# Binding the strand surface of an Acidobacteriota PqqD family protein

A helical binder meeting a set of strands faces a problem of fit: its side chains must cover exposed nonpolar groups without stranding the polar ones beside them. The target here was a PqqD family protein from unclassified Acidobacteriota, possibly a single domain of it, and the binder was an 81-residue minibinder. All structures and binding outcomes were estimated by computation, and none was measured.

Target sequence: MTLGNNTIWMISPDVRSTYTEDGAVLLDIKKGVCYGLNPTAARVWGTIEGNSQGLTLESIVNAMERHFPVPRQQLAGDTAECLQKLLHMGLIQLNGHSRSSDAPPGGS

Starting binder: MLSEKERKKILDEIFEDVDKYLKTKDSVYKRLILKKLKKIAGGESLMDIIAYMAKNGKDKKKIEEGFNIIAELFNEVKKEQ

This is the structural model for those sequences.
């Protein structure tokens, strides 16, 4: 049970996508920037897109596990790295629970 | 093999046809787009075409709608090779 991961990964509302034989093509309509995804990244993307309410990392890894015969720990690391790259490019976003107590009490 | 000037001209014509299709919904413009995509598909990736449209687009809604129609028709071109 992974109760500590309440973060929901979601597709950015400004991104449109289409799938190709080589992966996917994404367009960030706000920035006017186009991105290509390799087949593995396109599957991560498709998994999230197919679930409009978003998914946790665990759920994404569960879906990826069905397609890749690698140890789960390795797959989870690779999937998290992919998600971080997509996040830094602004293509996905976090819609998880906020913790108001994240700041230490003495750090005010 | 198309020159850069010829490629740019065809891309501009495609986007004019997309605009006309979006305004009129007349299927003739979809057929014209498809014909022109066939001319450039060997030398242009879908990403190149979309990047050109996004760079030259002025209206977010038109860019989004243009993406949808171009992606649909480009996929059709690739199926037929």
């Amino acid at each position: 049970m992974t109760l500590g991961n309440n973060t929901i990964w979601m597709i950015s509302p400004d991104v449109r996508s289409t799938y190709t034989e080589d992966g996917a093509v994404l367009l960030d309509i706000k920035k006017g920037v186009c991105y290509g995804l390799n087949p593995t990244a396109a599957r991560v993307w498709g998994t999230i897109e197919g679930n409009s309410q978003g998914l946790t990392l665990e759920s994404i890894v569960n879906a990826m596990e069905r397609h890749f015969p690698v140890p789960r720990q390795q797959l989870a690391g690779d999937t998290a790295e992919c998600l971080q790259k997509l996040l830094h490019m602004g293509l996905i976003q976090l819609n998880g629970h906020s913790r108001s107590s994240d700041a230490p009490p003495g750090g005010s | 093999m198309l020159s850069e000037k010829e490629r740019k001209k065809i891309l501009d014509e495609i986007f004019e046809d997309v605009d006309k299709y979006l305004k009129t919904k007349d299927s003739v413009y979809k057929r014209l787009i498809l014909k022109k995509l066939k001319k450039i598909a060997g030398g242009e990736s879908l990403m190149d075409i979309i990047a050109y449209m996004a760079k030259n687009g002025k209206d977010k809604k038109k860019i989004e709608e243009g993406f949808n129609i171009i992606a649909e028709l480009f996929n059709e071109v690739k199926k037929e090779q």

In the starting model, binder helix 3 lay against the target's V25, L27, G32, C34, Y35 and G36. Helix 4 met the target's R16, S17, T18, L27 and I29, and formed salt bridges to D14 and R16. Each variant was built on, and compared with, the best design up to that point, called the current lead. All changes were in the binder.

## 1. Position 50

Changing I to V at position 50 was predicted to be neutral. The shorter helix 3 side chain kept the target's C34 and exchanged L27 for V25, perhaps an even trade between nonpolar neighbours. The starting design remained the current lead.

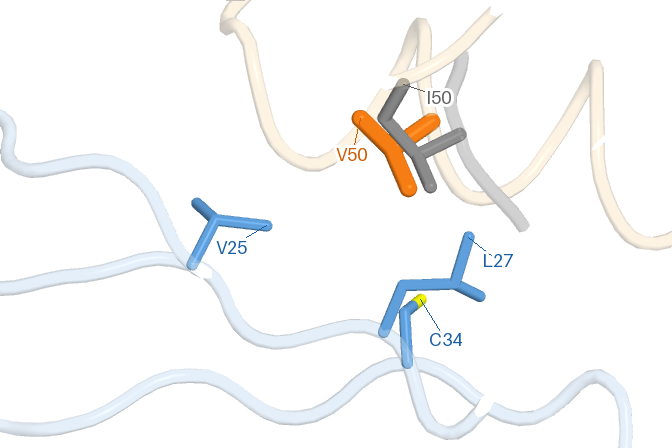
I to V at position 50 near target V25, L27 and C34, with the old side chain gray, the new one orange and target residues blue. Each close-up shows one of several predicted models, with close polar atoms joined by dashes; the description keeps to bonds found in a majority of the models.

## 2. Positions 47, 51, 54 and 60

This variant combined M to R at position 47, A to Y at 51, A to H at 54 and K to F at 60, and came out behind in the prediction. It could not be placed reliably on the target. Putting a charge against the target's V25 and C34, or removing the salt bridge to D14, may have hurt, but no change was isolated.

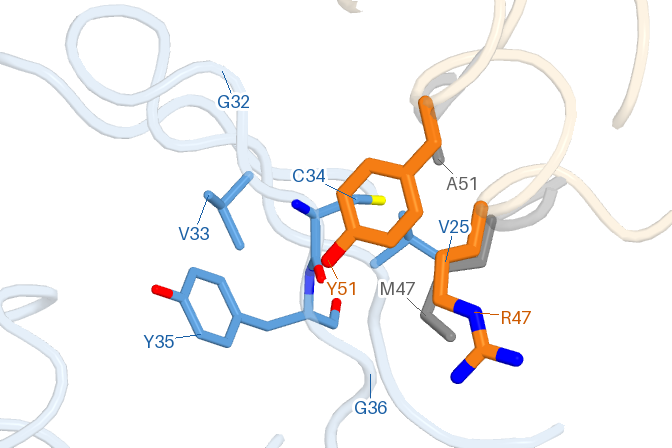
M to R at 47 and A to Y at 51, overlaid on the earlier pose, with target V25 and G32 to G36.

## 3. Position 60

With K to H at position 60, predicted binding was about the same. Histidine gave up the salt bridge to the target's D14, kept I29, and met K30, hydrogen-bonding to its backbone. The salt bridge therefore seemed replaceable, though the current lead kept lysine.

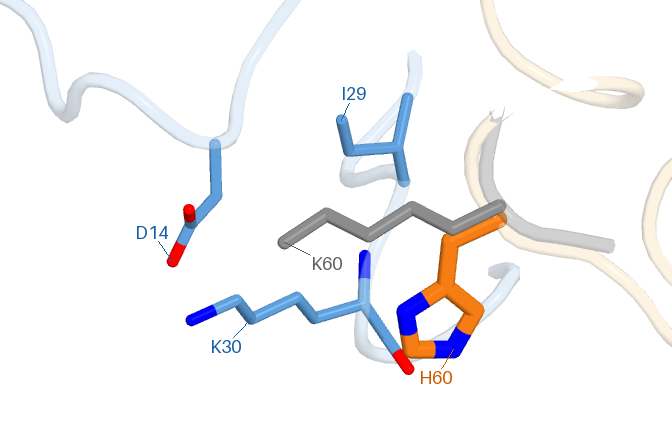
K to H at 60, with target D14, I29 and K30.

## 4. Positions 47, 54 and 71

Together, M to L at position 47, A to Y at 54 and A to Q at 71 were predicted to be deleterious. No dependable binding arrangement emerged. The alanines had faced the target's G32 and T18, so larger replacements might have crowded the interface.

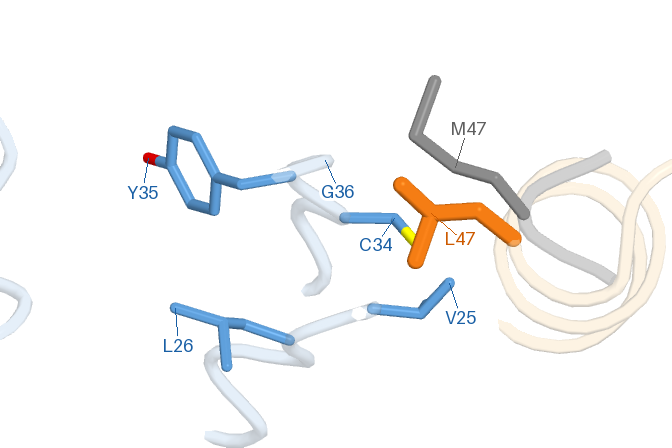
M to L at 47, overlaid on the earlier pose, with target V25, L26, C34, Y35 and G36.

## 5. Positions 46, 51, 53 and 67

After L to V at position 46, A to V at 51, M to F at 53 and F to G at 67, the modelled interface deteriorated. The binder's placement became uncertain. Glycine removed a ring spanning the target's R16, S17, T18 and L27, and it also tends to destabilize helices, making it a plausible but unproven cause.

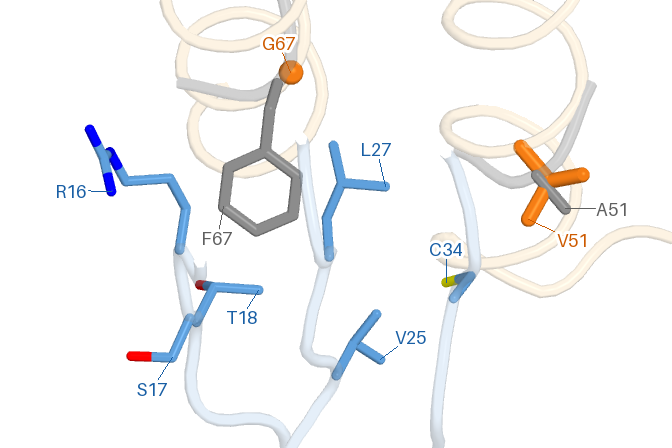
F to G at 67 and A to V at 51, overlaid on the earlier pose, with target R16 to T18, V25, L27 and C34.

## 6. Position 75

Changing N to K at position 75 was predicted to be beneficial. Asparagine had no consistent partner, whereas lysine hydrogen-bonded to the target's T18. Its greater reach from helix 4 probably brought a donor within range. This variant became the current lead.

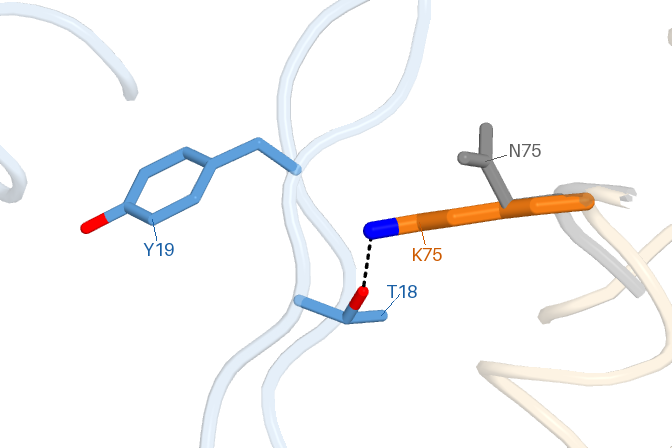
N to K at 75, with target T18 and Y19.

## 7. Position 68

With N to Y at position 68, the design came out far ahead in the prediction. Asparagine had made no lasting contact, but tyrosine lay against the target's R16, and the binder's K75 gained a hydrogen bond to the backbone of target Y19. Aromatic rings suit arginine's flat, charged end, and this pairing may have steadied helix 4. The change was carried forward.

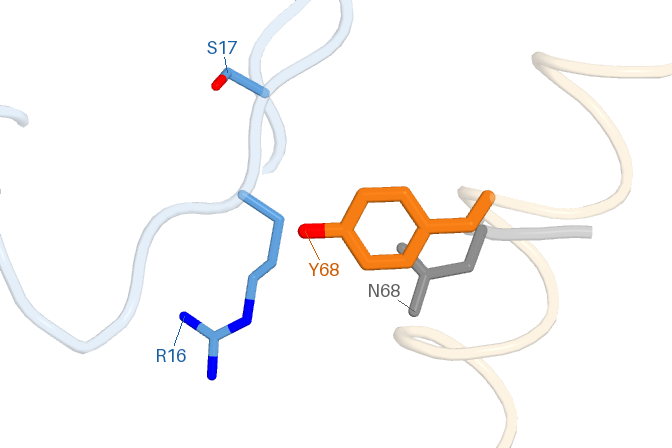
N to Y at 68, with target R16 and S17.

## 8. Position 54

Replacing A with L at position 54 left the prediction essentially unchanged. Leucine reached beyond the target's G32 to L27, V33 and C34, but the binder's I50 lost L27, which may have offset the gain. Alanine stayed.

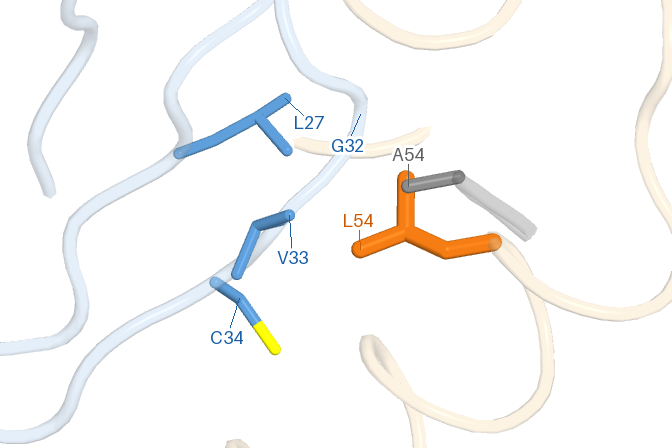
A to L at 54, with target L27, G32, V33 and C34.

## 9. Position 46

The variant with L to W at position 46 was predicted to bind far worse. Tryptophan kept the target's V25 and extended to T18, while the binder's K75 lost its hydrogen bond to T18. The bulky ring may have disturbed that polar contact.

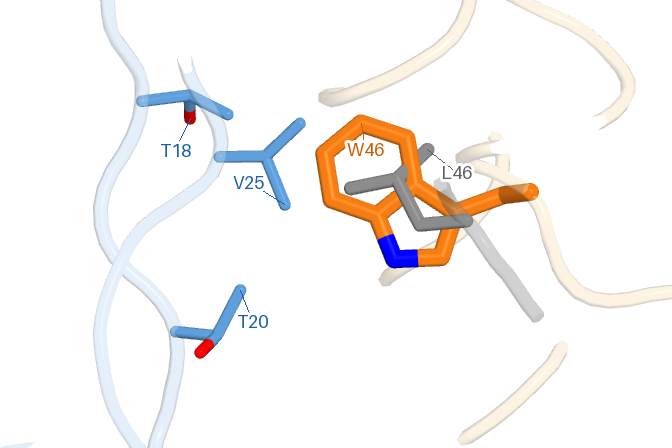
L to W at 46, with target T18, T20 and V25.

## 10. Positions 38, 44 and 47

With K to R at position 38, E to V at 44 and M to L at 47, the modelled interface improved. Positions 38 (helix 2) and 44 (a loop) had no regular target contact before or after. Methionine had been touching the target's C34 and Y35; leucine also covered V25 and G36, and the binder's I50 gained V25. Better nonpolar packing was a reasonable explanation, though leucine was not tested alone. All three changes entered the current lead.

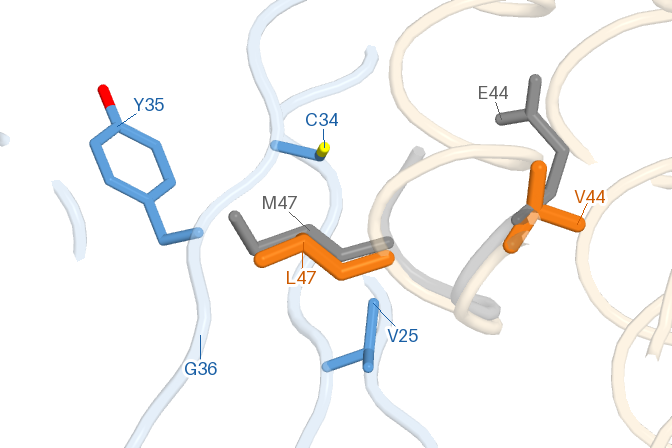
M to L at 47 and E to V at 44, with target V25, C34, Y35 and G36.

## 11. Positions 60, 67 and 75

Combining K to L at position 60, F to S at 67 and K to Y at 75 was predicted to be strongly deleterious. The complex had no trustworthy geometry. Position 60 had only grazed the target's I29, so likelier causes were the loss of the central ring and of the lysine that bonded to target T18 and Y19.

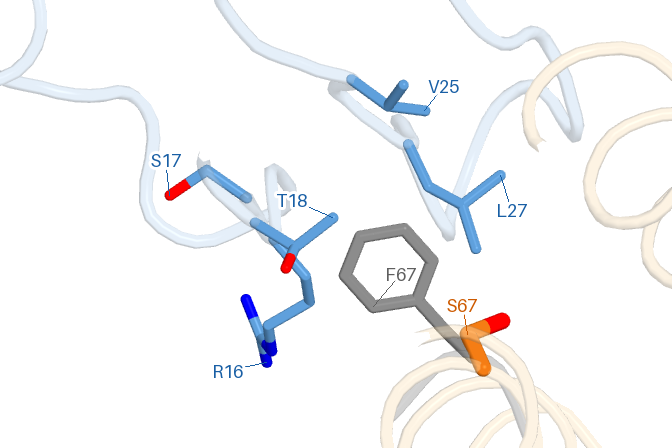
F to S at 67, overlaid on the earlier pose, with target R16 to T18, V25 and L27.

## 12. Position 50

Tried on the newer lead, I to V at position 50 was neutral in the prediction. Both side chains met the target's V25, L27 and C34, suggesting that either branched residue fitted. Isoleucine was retained.

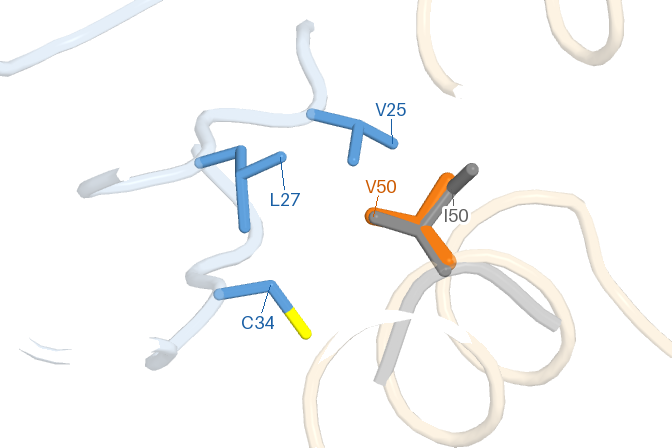
I to V at 50, with target V25, L27 and C34.

## 13. Position 67

Changing F to W at position 67 left the design far behind in the prediction. Tryptophan still met the target's R16, S17, T18 and L27, but lost V25. That small difference hardly explained so large a drop; the bigger ring may have fitted poorly.

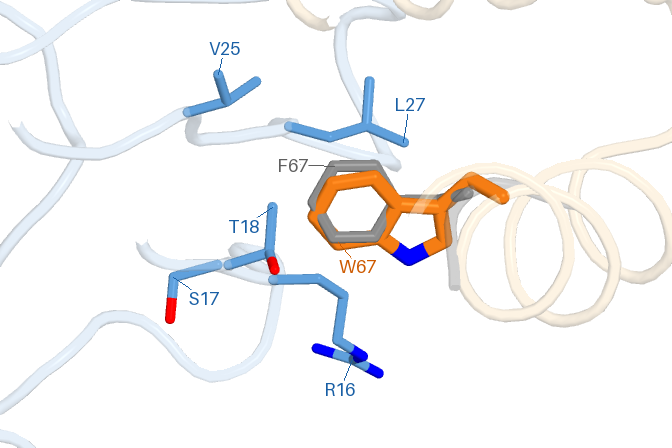
F to W at 67, with target R16 to T18, V25 and L27.

## 14. Position 47

L to F at position 47 was predicted to be neutral. The ring kept the target's C34, Y35 and G36 but lost V25. Possibly in compensation, binder positions 51, 60 and 63 picked up target C34, K30 and L27, respectively. Leucine remained in the current lead.

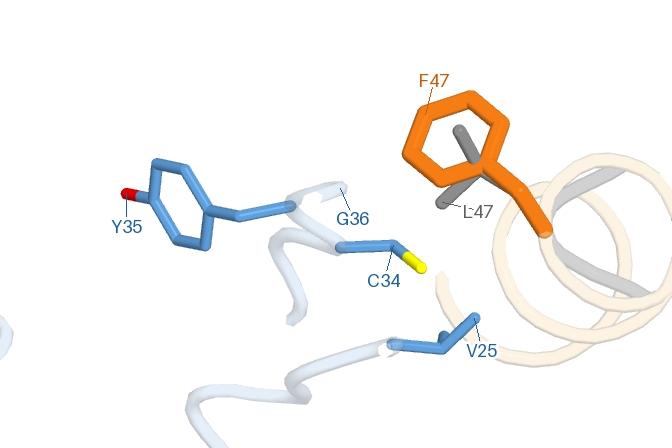
L to F at 47, with target V25, C34, Y35 and G36.

## 15. Positions 51, 54, 55 and 64

With A to L at position 51, A to V at 54, K to Q at 55 and E to I at 64, the modelled interface deteriorated sharply. Leucine settled against the target's C34, but valine only brushed G32 and its neighbours, glutamine had no stable partner, and the binder's I50 lost target L27. Isoleucine at 64 kept the target's I29 but lost R16 and its salt bridge. Depriving that arginine of its acid was a likely cost, though not one tested separately.

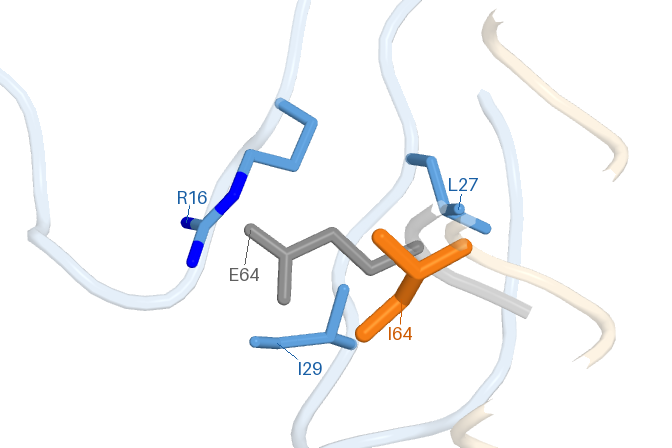
E to I at 64, with target R16, L27 and I29.

## 16. Positions 23, 32, 41 and 74

The variant with K to E at position 23, L to K at 32, A to I at 41 and F to W at 74 was predicted to bind better. The first three, in helices 1 and 2, made no consistent target contact in either form, and the new tryptophan only skimmed the target's T20. The contacts did not explain the gain. All four changes were carried forward.

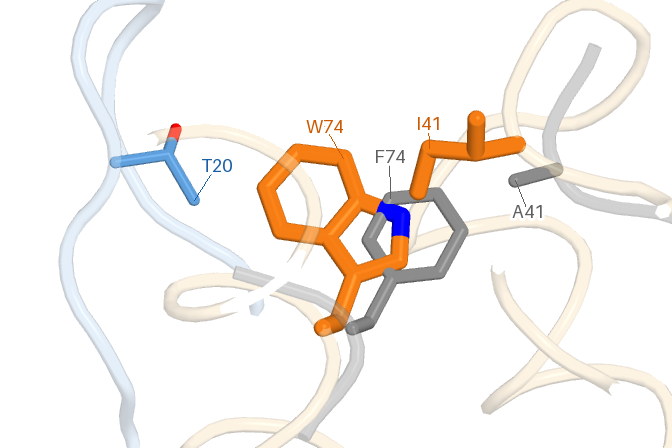
F to W at 74 and A to I at 41, with target T20.

## 17. Position 71

A to L at position 71 came out behind in the prediction. Both residues met the target's T18, but contacts shifted along helix 3: position 47 lost target C34 and Y35, and position 54 lost G32. Positions 50 and 51 gained C34, and 63 gained L27. The extra bulk may have tilted the binder, and alanine was kept.

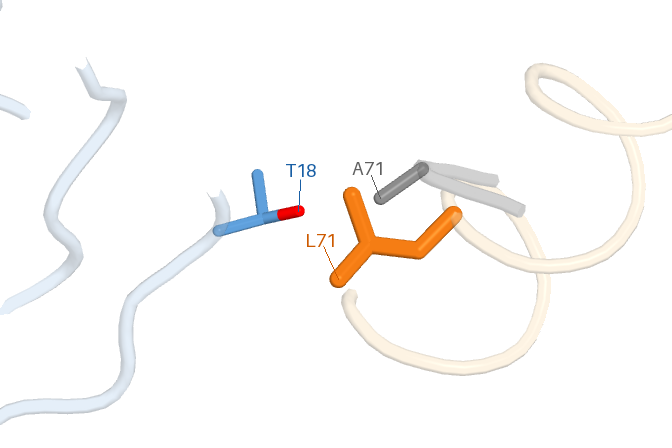
A to L at 71, with target T18.

## What the predictions favor for this target

The best design was variant 16, which had a confidently modelled interface and was predicted to bind far better than the start.

Final binder: MLSEKERKKILDEIFEDVDKYLETKDSVYKRKILKKLRKIIGGVSLLDIIAYMAKNGKDKKKIEEGFYIIAELWKEVKKEQ

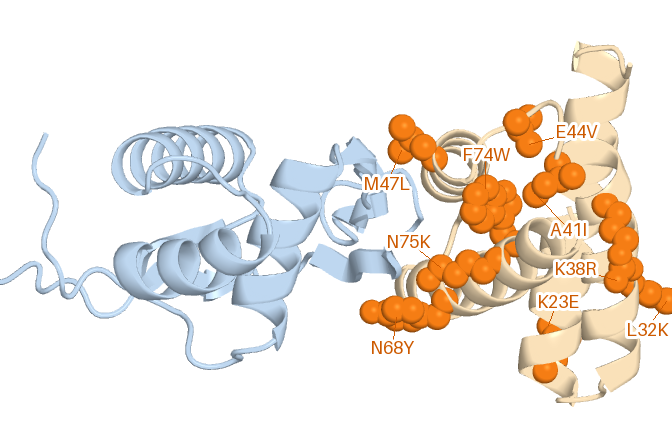
The final complex, with the target pale blue, the binder pale orange and side chains that differ from the start as orange spheres.

On helix 3, the predictions favored nonpolar side chains over the target's V25, L27 and C34 to G36: leucine at 46, leucine or phenylalanine at 47, and isoleucine or valine at 50. Alanine was enough at 54, opposite target G32.

On helix 4, they favored phenylalanine at 67 across the target's R16 to T18 and L27, with tyrosine at 68 against R16 and, less certainly, glutamate at 64 to pair with its charge. They also favored a small residue at 71 and lysine at 75, donating hydrogen bonds to target T18 and the Y19 backbone. Position 60 tolerated the loss of its salt bridge.

The clearest thing to avoid was extra bulk near the target's T18: tryptophan at 46 or 67 and leucine at 71 were each predicted to weaken binding. Variants that removed the ring at 67 or the acid at 64 also fared worse in the prediction, although always alongside other changes.